# An antibody Fv against L-rhamnose mutarotase

Target, L-rhamnose mutarotase from Clostridia (possibly one domain): MEKYTWRAVIKEGMKEEYIRRHDAIWPEMVEVLKEAGVCNYTIWCDGNDLFGYYECEKGLVHALKVQAESEVVARWDISMEPIMTMFQEKPEQVFFLE

Starting Fv: VH: QVQLVQSGAEVKKPGSSVKVSCKASGYSITGYFQHWVRQAPGQGLEWIGYIWLGVDDTEYNQKFKDKATITADESTNTAYMELSSLRSEDTAVYYCARSKPYIDYWGQGTLVTVSS VL: DIQMTQSPSTLSASVGDRVTITCSASSSVKTVHWYQQKPGKAPKLLIYTTSKLFSGVPARFSGSGSGTEFTLTISSLQPDDFATYYCHQNNNRPWTFGQGTKVEVK

Predicted complex (target, then binder):
């Protein structure tokens, strides 16, 4: 099963707001992520550093295309701009144990 | 400022081919879908297909699958469309456009005229 | 293919008129987008996601609808608004446009 990882930084003072918004995640965001085949999605925070990981039941290309084509995701990303900054470079997998 | 600048008008004979370029500025083409849309004289808009370099993905409207070939070059920030085996029915203005997820910016268009 | 059918095909109007253009999809779509095109120019985005104004678009433009029926409304037509308008769906492949509605001087 293909995997996707990302990194981001929470902007100063925004950690509680970040958590609150994910606790109240939009139902239509959940729907888009399911349509994209995203599963086992976890986001980890250390200080202000974020690391996201998910698996792709329908493949990585499908997952990325469904999200890139989604107005809901575009709206979510805009809403999150004052909260966090996404890194352009993606983490690389350096170990896997089945 | 986002801008898409296309290559100039072309006059071609039936049976030949043409390659239209679309140079983007103000953004990286790897971050957006790069579309081609045609408009025949006095007609509406038809979606031809797109390329998205983010995952090396290209899709075509089935109508144009054997007519158009869409490519892109990240190093020059330029998308291309080649039309093969030109016929008079291929005479149209061809637009490039970007989307994520909806088309928000268009090139100025390239008139391709096919006549004997 | 989802056919997008606009009505009317041509509309004669005067400055100050309320103009309504409809777009009917042959099967249900989630959203449509509206474009304005003037002769010899590329289309410009007006309304995205059925009802949202694109940056710099005057508030006299509005969009609404769902399912198979969508509308673009110009509340008080201005001289700059004489143009051809296209609806567009990007929900199902192939992506399709309406045939266009020309708004011209009465």
């Amino acid at each position: 099963m293909e995997k996707y990882t990302w990194r981001a930084v929470i902007k100063e003072g925004m950690k509680e707001e970040y958590i609150r918004r994910h606790d109240a995640i939009w139902p239509e965001m959940v729907e888009v992520l399911k349509e994209a085949g995203v599963c086992n999605y976890t986001i980890w925070c250390d200080g202000n550093d974020l690391f996201g990981y998910y698996e792709c039941e329908k493949g990585l290309v499908h997952a990325l295309k469904v999200q890139a084509e989604s107005e809901v995701v575009a709206r979510w990303d805009i809403s999150m701009e004052p909260i966090m900054t996404m890194f352009q470079e993606k983490p690389e997998q350096v170990f896997f144990l089945e | 400022q986002v801008q898409l600048v296309q290559s100039g008008a072309e006059v071609k004979k039936p049976g030949s081919s043409v390659k239209v370029s679309c140079k983007a500025s103000g953004y990286s083409i790897t971050g957006y879908f790069q579309h081609w849309v045609r408009q025949a004289p006095g007609q509406g808009l038809e979606w031809i297909g797109y390329i998205w370099l983010g995952v090396d993905d290209t899709e075509y409207n089935q109508k144009f699958k054997d007519k158009a070939t869409i490519t892109a070059d990240e190093s020059t920030n330029t998308a291309y469309m080649e039309l093969s085996s030109l016929r008079s029915e291929d005479t149209a203005v061809y637009y490039c456009a970007r989307s994520k997820p909806y088309i928000d910016y268009w090139g100025q268009g390239t008139l391709v005229t096919v006549s004997s | 293919d989802i056919q997008m059918t606009q009505s009317p095909s041509t509309l004669s109007a005067s400055v100050g008129d309320r103009v309504t253009i409809t777009c009917s999809a042959s099967s249900s779509v989630k959203t449509v987008h509206w474009y304005q095109q003037k002769p010899g120019k590329a289309p410009k985005l007006l309304i995205y996601t059925t009802s949202k104004l694109f940056s710099g678009v005057p508030a006299r433009f509005s969009g609404s609808g769902s399912g198979t029926e969508f509308t673009l409304t110009i509340s008080s037509l201005q001289p700059d608004d004489f143009a051809t308008y296209y609806c567009h769906q990007n929900n199902n492949r192939p992506w399709t446009f309406g045939q266009g509605t020309k708004v011209e001087v009465k």

The site was mostly helical, running from target Val61 and Leu64 through Lys65, Ala68 and Glu69 to Ser70, in a loop, and on to Glu71 and Arg75. Binder residues are marked HC (heavy chain) or LC (light chain) and numbered sequentially along each chain. The parent means the best design at that point. All structures and binding changes here were predicted by computation, not observed in experiments.

## Around target Lys65 and Glu69

The first design combined HC Phe33Met with LC Arg93Thr. HC Phe33 had rested against target Ala68 and Glu69, while LC Arg93 formed a salt bridge with Glu69, near the like-charged Lys65. The binder was predicted to hold the target far less firmly, and the starting Fv remained the parent. The model could not place the variant reliably. Losing the rigid ring, the positive charge or both may have been responsible.

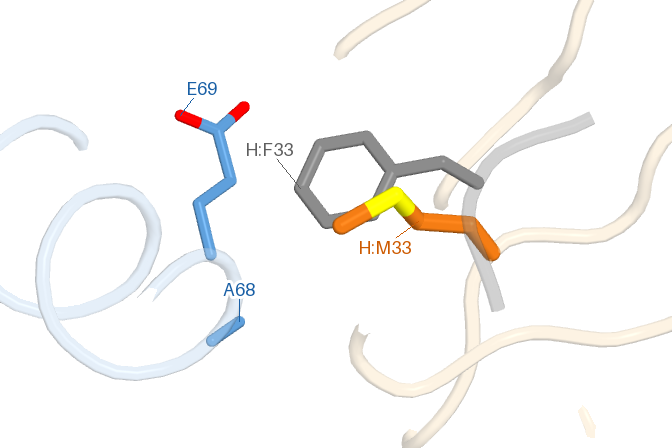
HC Phe33Met by target Ala68 and Glu69, with the old side chain gray, the new one orange and target residues blue. Here and below, any dashes link polar atoms that lie close in one sampled model; only those that persist from model to model count as bonds in the text.

HC Glu59Tyr/Lys100Asn replaced a salt-bridge partner of target Lys65 and a residue touching Ala68. Predicted binding was greatly diminished, and the pair was dropped. No dependable structure emerged. Tyrosine cannot balance a lysine's charge, a plausible cost, though the Asn substitution could also have contributed.

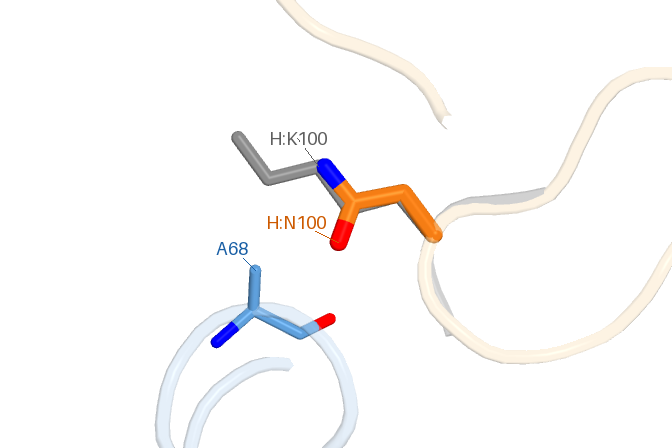
HC Lys100Asn by target Ala68, with the variant laid onto the parent's pose.

HC Tyr50Gln/Asp57Asn altered the other partners of target Lys65: Tyr50 had hydrogen-bonded to it, and Asp57 had lain against it in a salt bridge. The pair seemed, in the model, to diminish affinity sharply and was discarded. The binding geometry became uncertain. Amides can hydrogen-bond, but these probably could not replace the reach of Tyr or the charge of Asp.

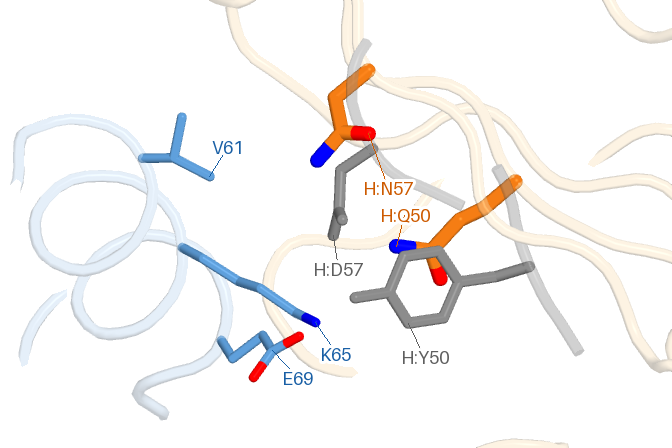
HC Asp57Asn and Tyr50Gln with target Val61, Lys65 and Glu69.

HC Tyr50Phe/Pro101Lys removed the hydroxyl bonded to target Lys65 and changed a CDR-H3 proline that sat against Glu69, Ser70 and Glu71. This rendered the binder much less sticky in the prediction, so the parent stood. The complex was unresolved. A lysine beside glutamates looks attractive, but its length may have been awkward here, and the missing hydroxyl could equally have mattered.

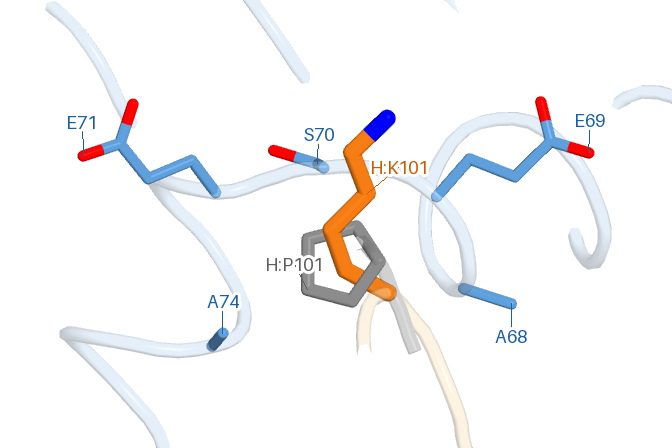
HC Pro101Lys with target Ala68, Glu69, Ser70, Glu71 and Ala74.

## CDR-H1 and the central contact loops

HC Ile29Val shortened a CDR-H1 residue with no lasting target contact. With it in place, predicted binding was about the same as for the parent, and it was not kept. Val29 also stayed clear of the target. Elsewhere, LC Thr49 gained a hydrogen bond to target Glu71 and LC Lys52 no longer lay near Arg75, without evident benefit.

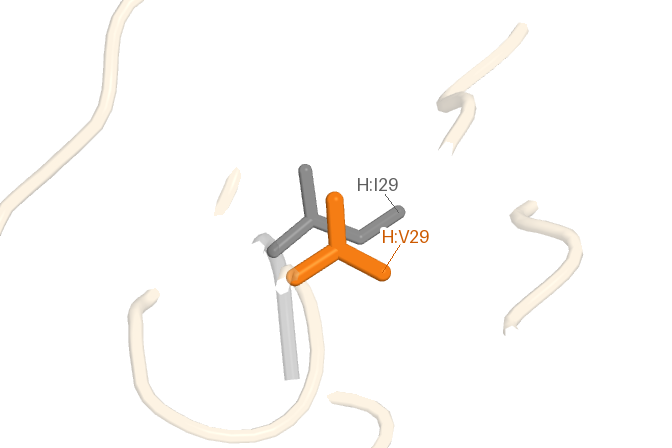
HC Ile29Val, with no target residue close enough to draw.

HC Asp57Leu with LC Arg93Leu put hydrocarbon where the salt bridges to target Lys65 and Glu69 had been. The variant lost much of its predicted affinity and was rejected. It had no convincing placement. Covering charged groups without a counter-charge costs them their hydration, which may explain the loss.

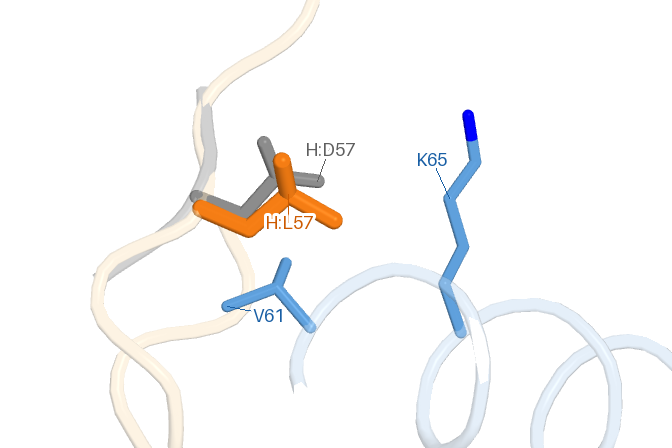
HC Asp57Leu with target Val61 and Lys65.

HC Asp57Gln/Pro101His again changed the aspartate paired with target Lys65 and the proline against Glu69 to Glu71. The modelled binder held the target far less firmly, leaving the parent unchanged. Its orientation was uncertain. Every replacement of Asp57 had removed the charge and fared badly, suggesting that the charge mattered, although none was tested alone.

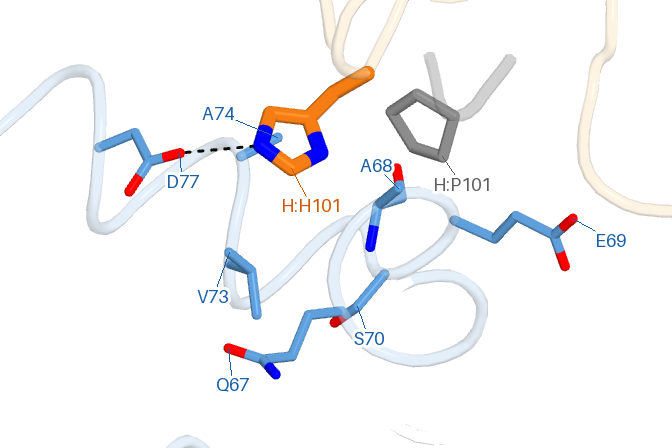
HC Pro101His among target residues including Ala68, Glu69, Ser70 and Ala74.

HC Pro101Lys, at the same proline, was next paired with LC Lys30Tyr, at a CDR-L1 position that made no consistent contact. Computed binding was again greatly diminished, and neither was kept. No trustworthy complex resulted. HC Lys101 was the likelier cause, since it had now appeared in two poor designs, but it was never isolated.

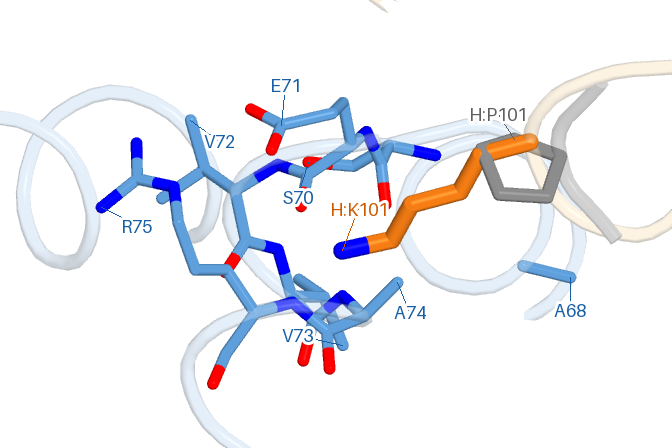
HC Pro101Lys with target residues including Ala68, Ser70 and Glu71, the variant laid onto the parent's pose.

## CDR-H2 and CDR-L2

HC Val55Ile enlarged a residue touching target Val61 and Leu64. It seemed to leave predicted affinity intact and was not adopted. Ile55 touched Leu64 but no longer Val61, so the extra carbon apparently added nothing useful.

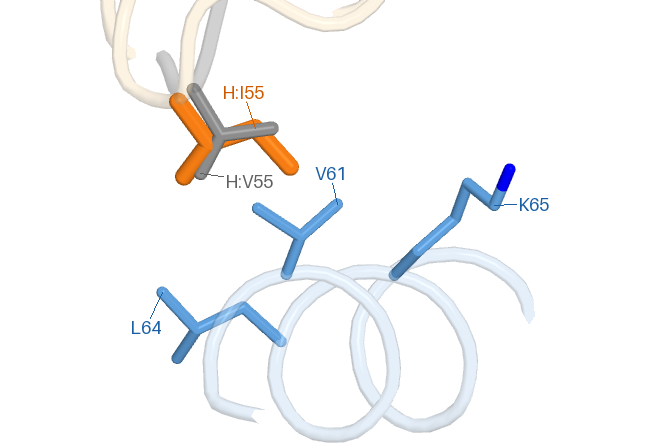
HC Val55Ile with target Val61, Leu64 and Lys65.

HC Tyr50Ile with LC Thr49Val removed hydroxyl-bearing residues that had hydrogen-bonded to target Lys65 and touched Glu71, respectively. The pair made the modelled binder far less sticky and was set aside. The model settled on no clear arrangement. Designs with Gln, Phe or Ile at HC 50 had all ranked poorly, consistent with a need for the whole tyrosine, though each carried a second substitution.

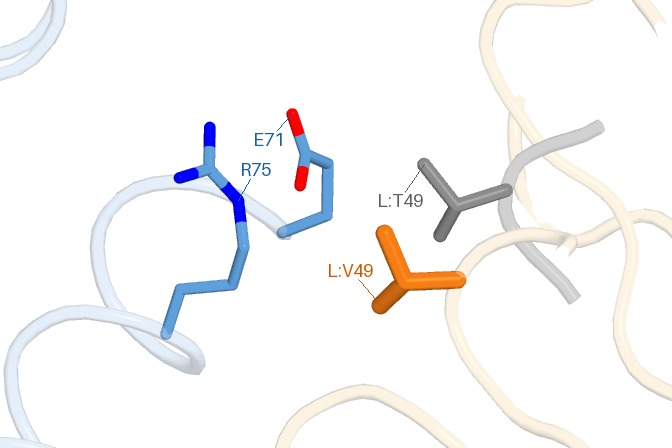
LC Thr49Val with target Glu71 and Arg75.

HC Gly54Phe added a ring at a CDR-H2 position that had made no regular contact. With it in place, predicted binding was stronger, and this design became the parent. Phe54 lay against target Leu64 and Lys90. The gain belonged to this substitution alone and probably came from burying nonpolar surface that glycine could not reach.

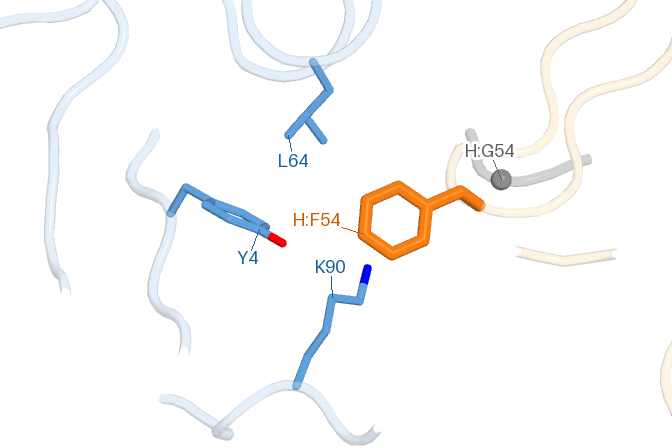
HC Gly54Phe with target Tyr4, Leu64 and Lys90.

## Around target Glu71

HC Pro101Asp changed only the proline against target Glu69, Ser70 and Glu71. The variant lost predicted affinity and was dropped. Asp101 still touched both glutamates but not Ser70, and HC Lys100 left Ala68. Repulsion between carboxylates likely outweighed new contacts from HC Phe33 to Lys65 and HC Asp57 to Val61.

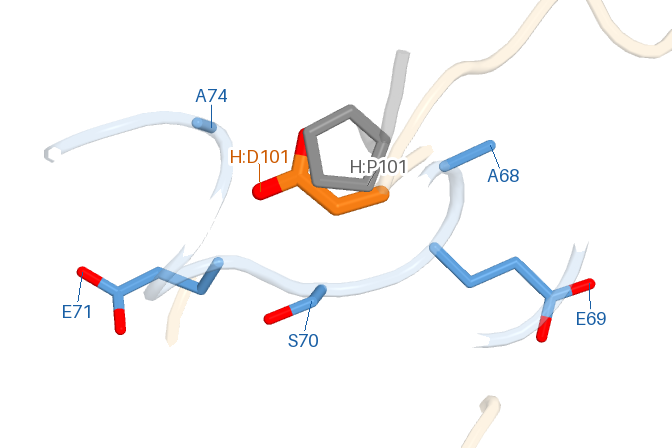
HC Pro101Asp with target Ala68, Glu69, Ser70, Glu71 and Ala74.

HC Pro101Ala/Tyr102Arg changed that proline and its neighbor, which had not engaged the target. The binder was predicted to hold the target more firmly, and both were carried forward. Ala101 touched only Glu71, while Arg102 lay along Glu71 and formed a salt bridge with it. HC Lys100 and LC Thr49 lost their packing against Ala68 and Glu71, respectively. The new charge pair was a plausible source of the gain, perhaps with alanine making room, but the two effects were not separated.

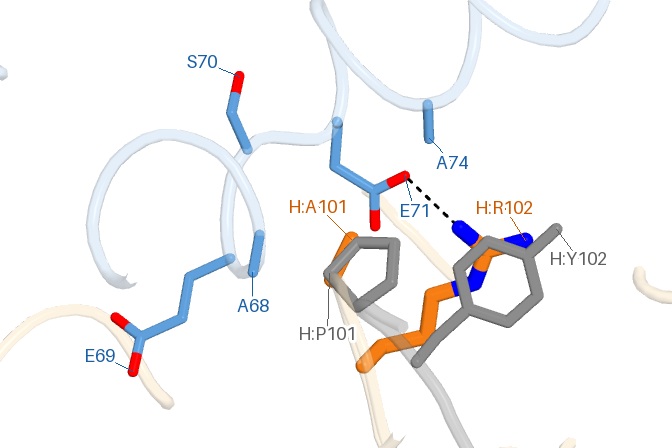
HC Pro101Ala and Tyr102Arg with target Ala68, Glu69, Ser70, Glu71 and Ala74.

HC Ser28Thr with LC Thr31Tyr altered two residues without persistent target contacts. Predicted binding was enhanced, giving a new parent. HC Thr28 stayed away from the target, whereas LC Tyr31 reached Glu71. HC Arg102 and Asp57 lost some packing but kept their salt bridges. The ring against Glu71 offered the more direct explanation, though it was not tested alone.

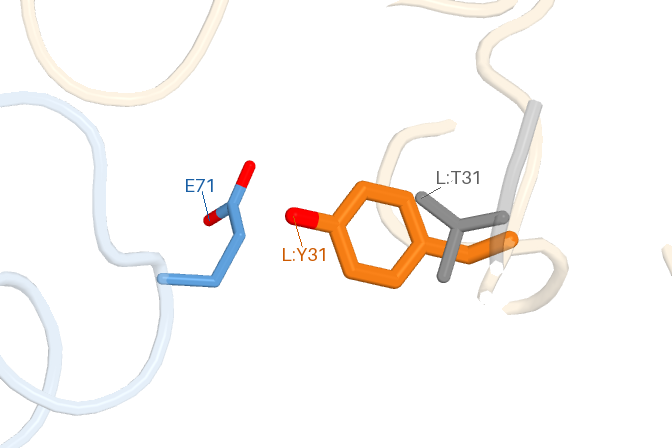
LC Thr31Tyr with target Glu71.

HC Ala101His with LC His33Lys changed a residue resting on target Glu71 and another that only grazed it. The pair seemed to diminish modelled affinity and was not kept. HC His101 touched Glu69, Glu71 and Ala74 and made a backbone hydrogen bond with Ala68. LC Lys33 formed a salt bridge with Glu71, and LC Thr49 hydrogen-bonded to it, but HC Arg102 lost its bridge. The new residues may have displaced a better partner: added contacts need not improve a design.

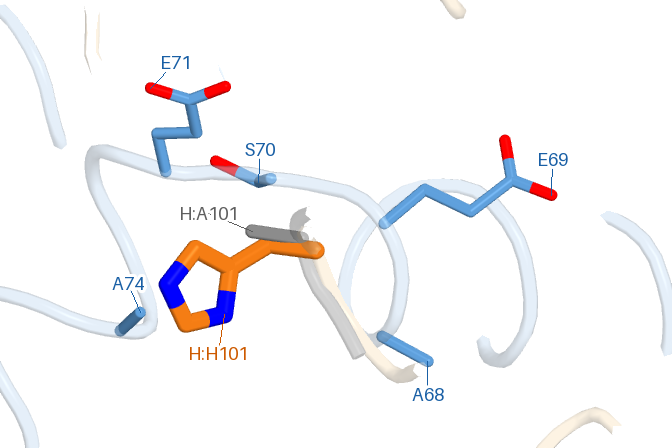
HC Ala101His with target Ala68, Glu69, Ser70, Glu71 and Ala74.

## CDR-L3 and CDR-H1

LC Arg93Lys exchanged the cation that paired with target Glu69 near Lys65. It left the binder no more or less sticky in the prediction, and the arginine stayed. LC Lys93 kept the salt bridge and avoided Lys65. Beside the poor designs containing Thr or Leu here, this suggested that charge mattered more than the particular side chain.

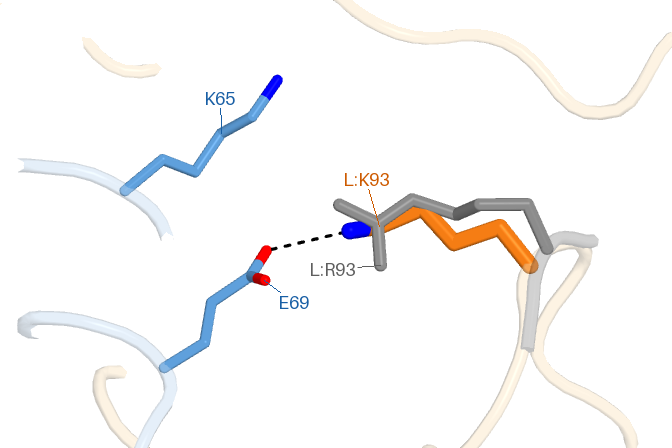
LC Arg93Lys with target Lys65 and Glu69.

HC Ile29Val/Gly31Asn changed two CDR-H1 residues that had not held any target contact. With both in place, predicted binding was about the same, and the parent was retained. Asn31 hydrogen-bonded to target Gln88, HC Ala101 gained a backbone hydrogen bond with Ala68, and Val29 remained uninvolved. These bonds may merely have replaced bonds to water.

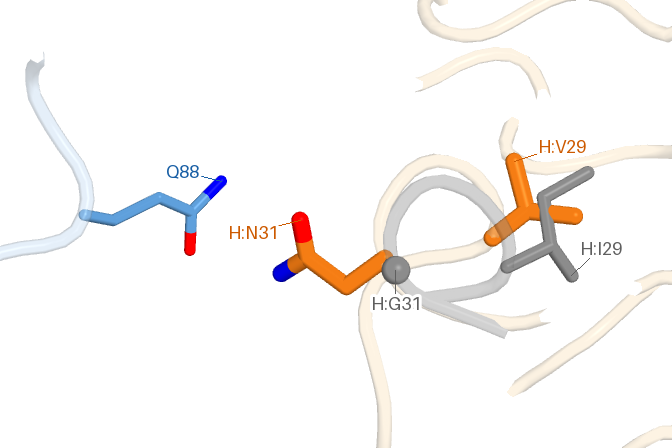
HC Gly31Asn and Ile29Val with target Gln88.

## The whole interface

The best design carried HC Ser28Thr/Gly54Phe/Pro101Ala/Tyr102Arg and LC Thr31Tyr. Its predicted binding was far better than that of the starting Fv, and its interface was modelled with confidence.

Final Fv: VH: QVQLVQSGAEVKKPGSSVKVSCKASGYTITGYFQHWVRQAPGQGLEWIGYIWLFVDDTEYNQKFKDKATITADESTNTAYMELSSLRSEDTAVYYCARSKARIDYWGQGTLVTVSS VL: DIQMTQSPSTLSASVGDRVTITCSASSSVKYVHWYQQKPGKAPKLLIYTTSKLFSGVPARFSGSGSGTEFTLTISSLQPDDFATYYCHQNNNRPWTFGQGTKVEVK

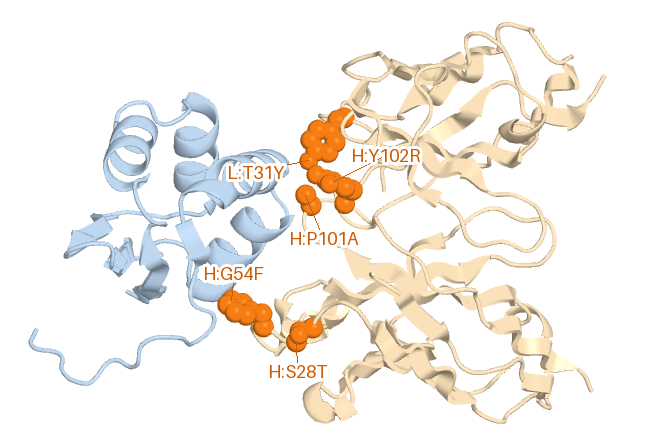
The final complex, with the target pale blue, the binder pale orange and side chains that differ from the start as orange spheres.

The predictions favored surrounding target Lys65 with the carboxylates of HC Asp57 and Glu59 and the hydroxyl of HC Tyr50, with the rings of HC Phe33 and Trp52 against Lys65 and Ala68. Target Leu64 and Val61 suited nonpolar partners: an aromatic ring at HC 54 and Val or Ile at HC 55. Target Glu69 suited Arg or Lys at LC 93. Around target Glu71, the favored arrangement was a small, uncharged residue at HC 101, Arg at HC 102 and Tyr at LC 31.

The predictions argued against an acid at HC 101. Less certainly, because these substitutions came in pairs, they also disfavored bulky side chains there, a competing cation at LC 33, and removing the charges or the hydroxyl that met target Lys65 and Glu69.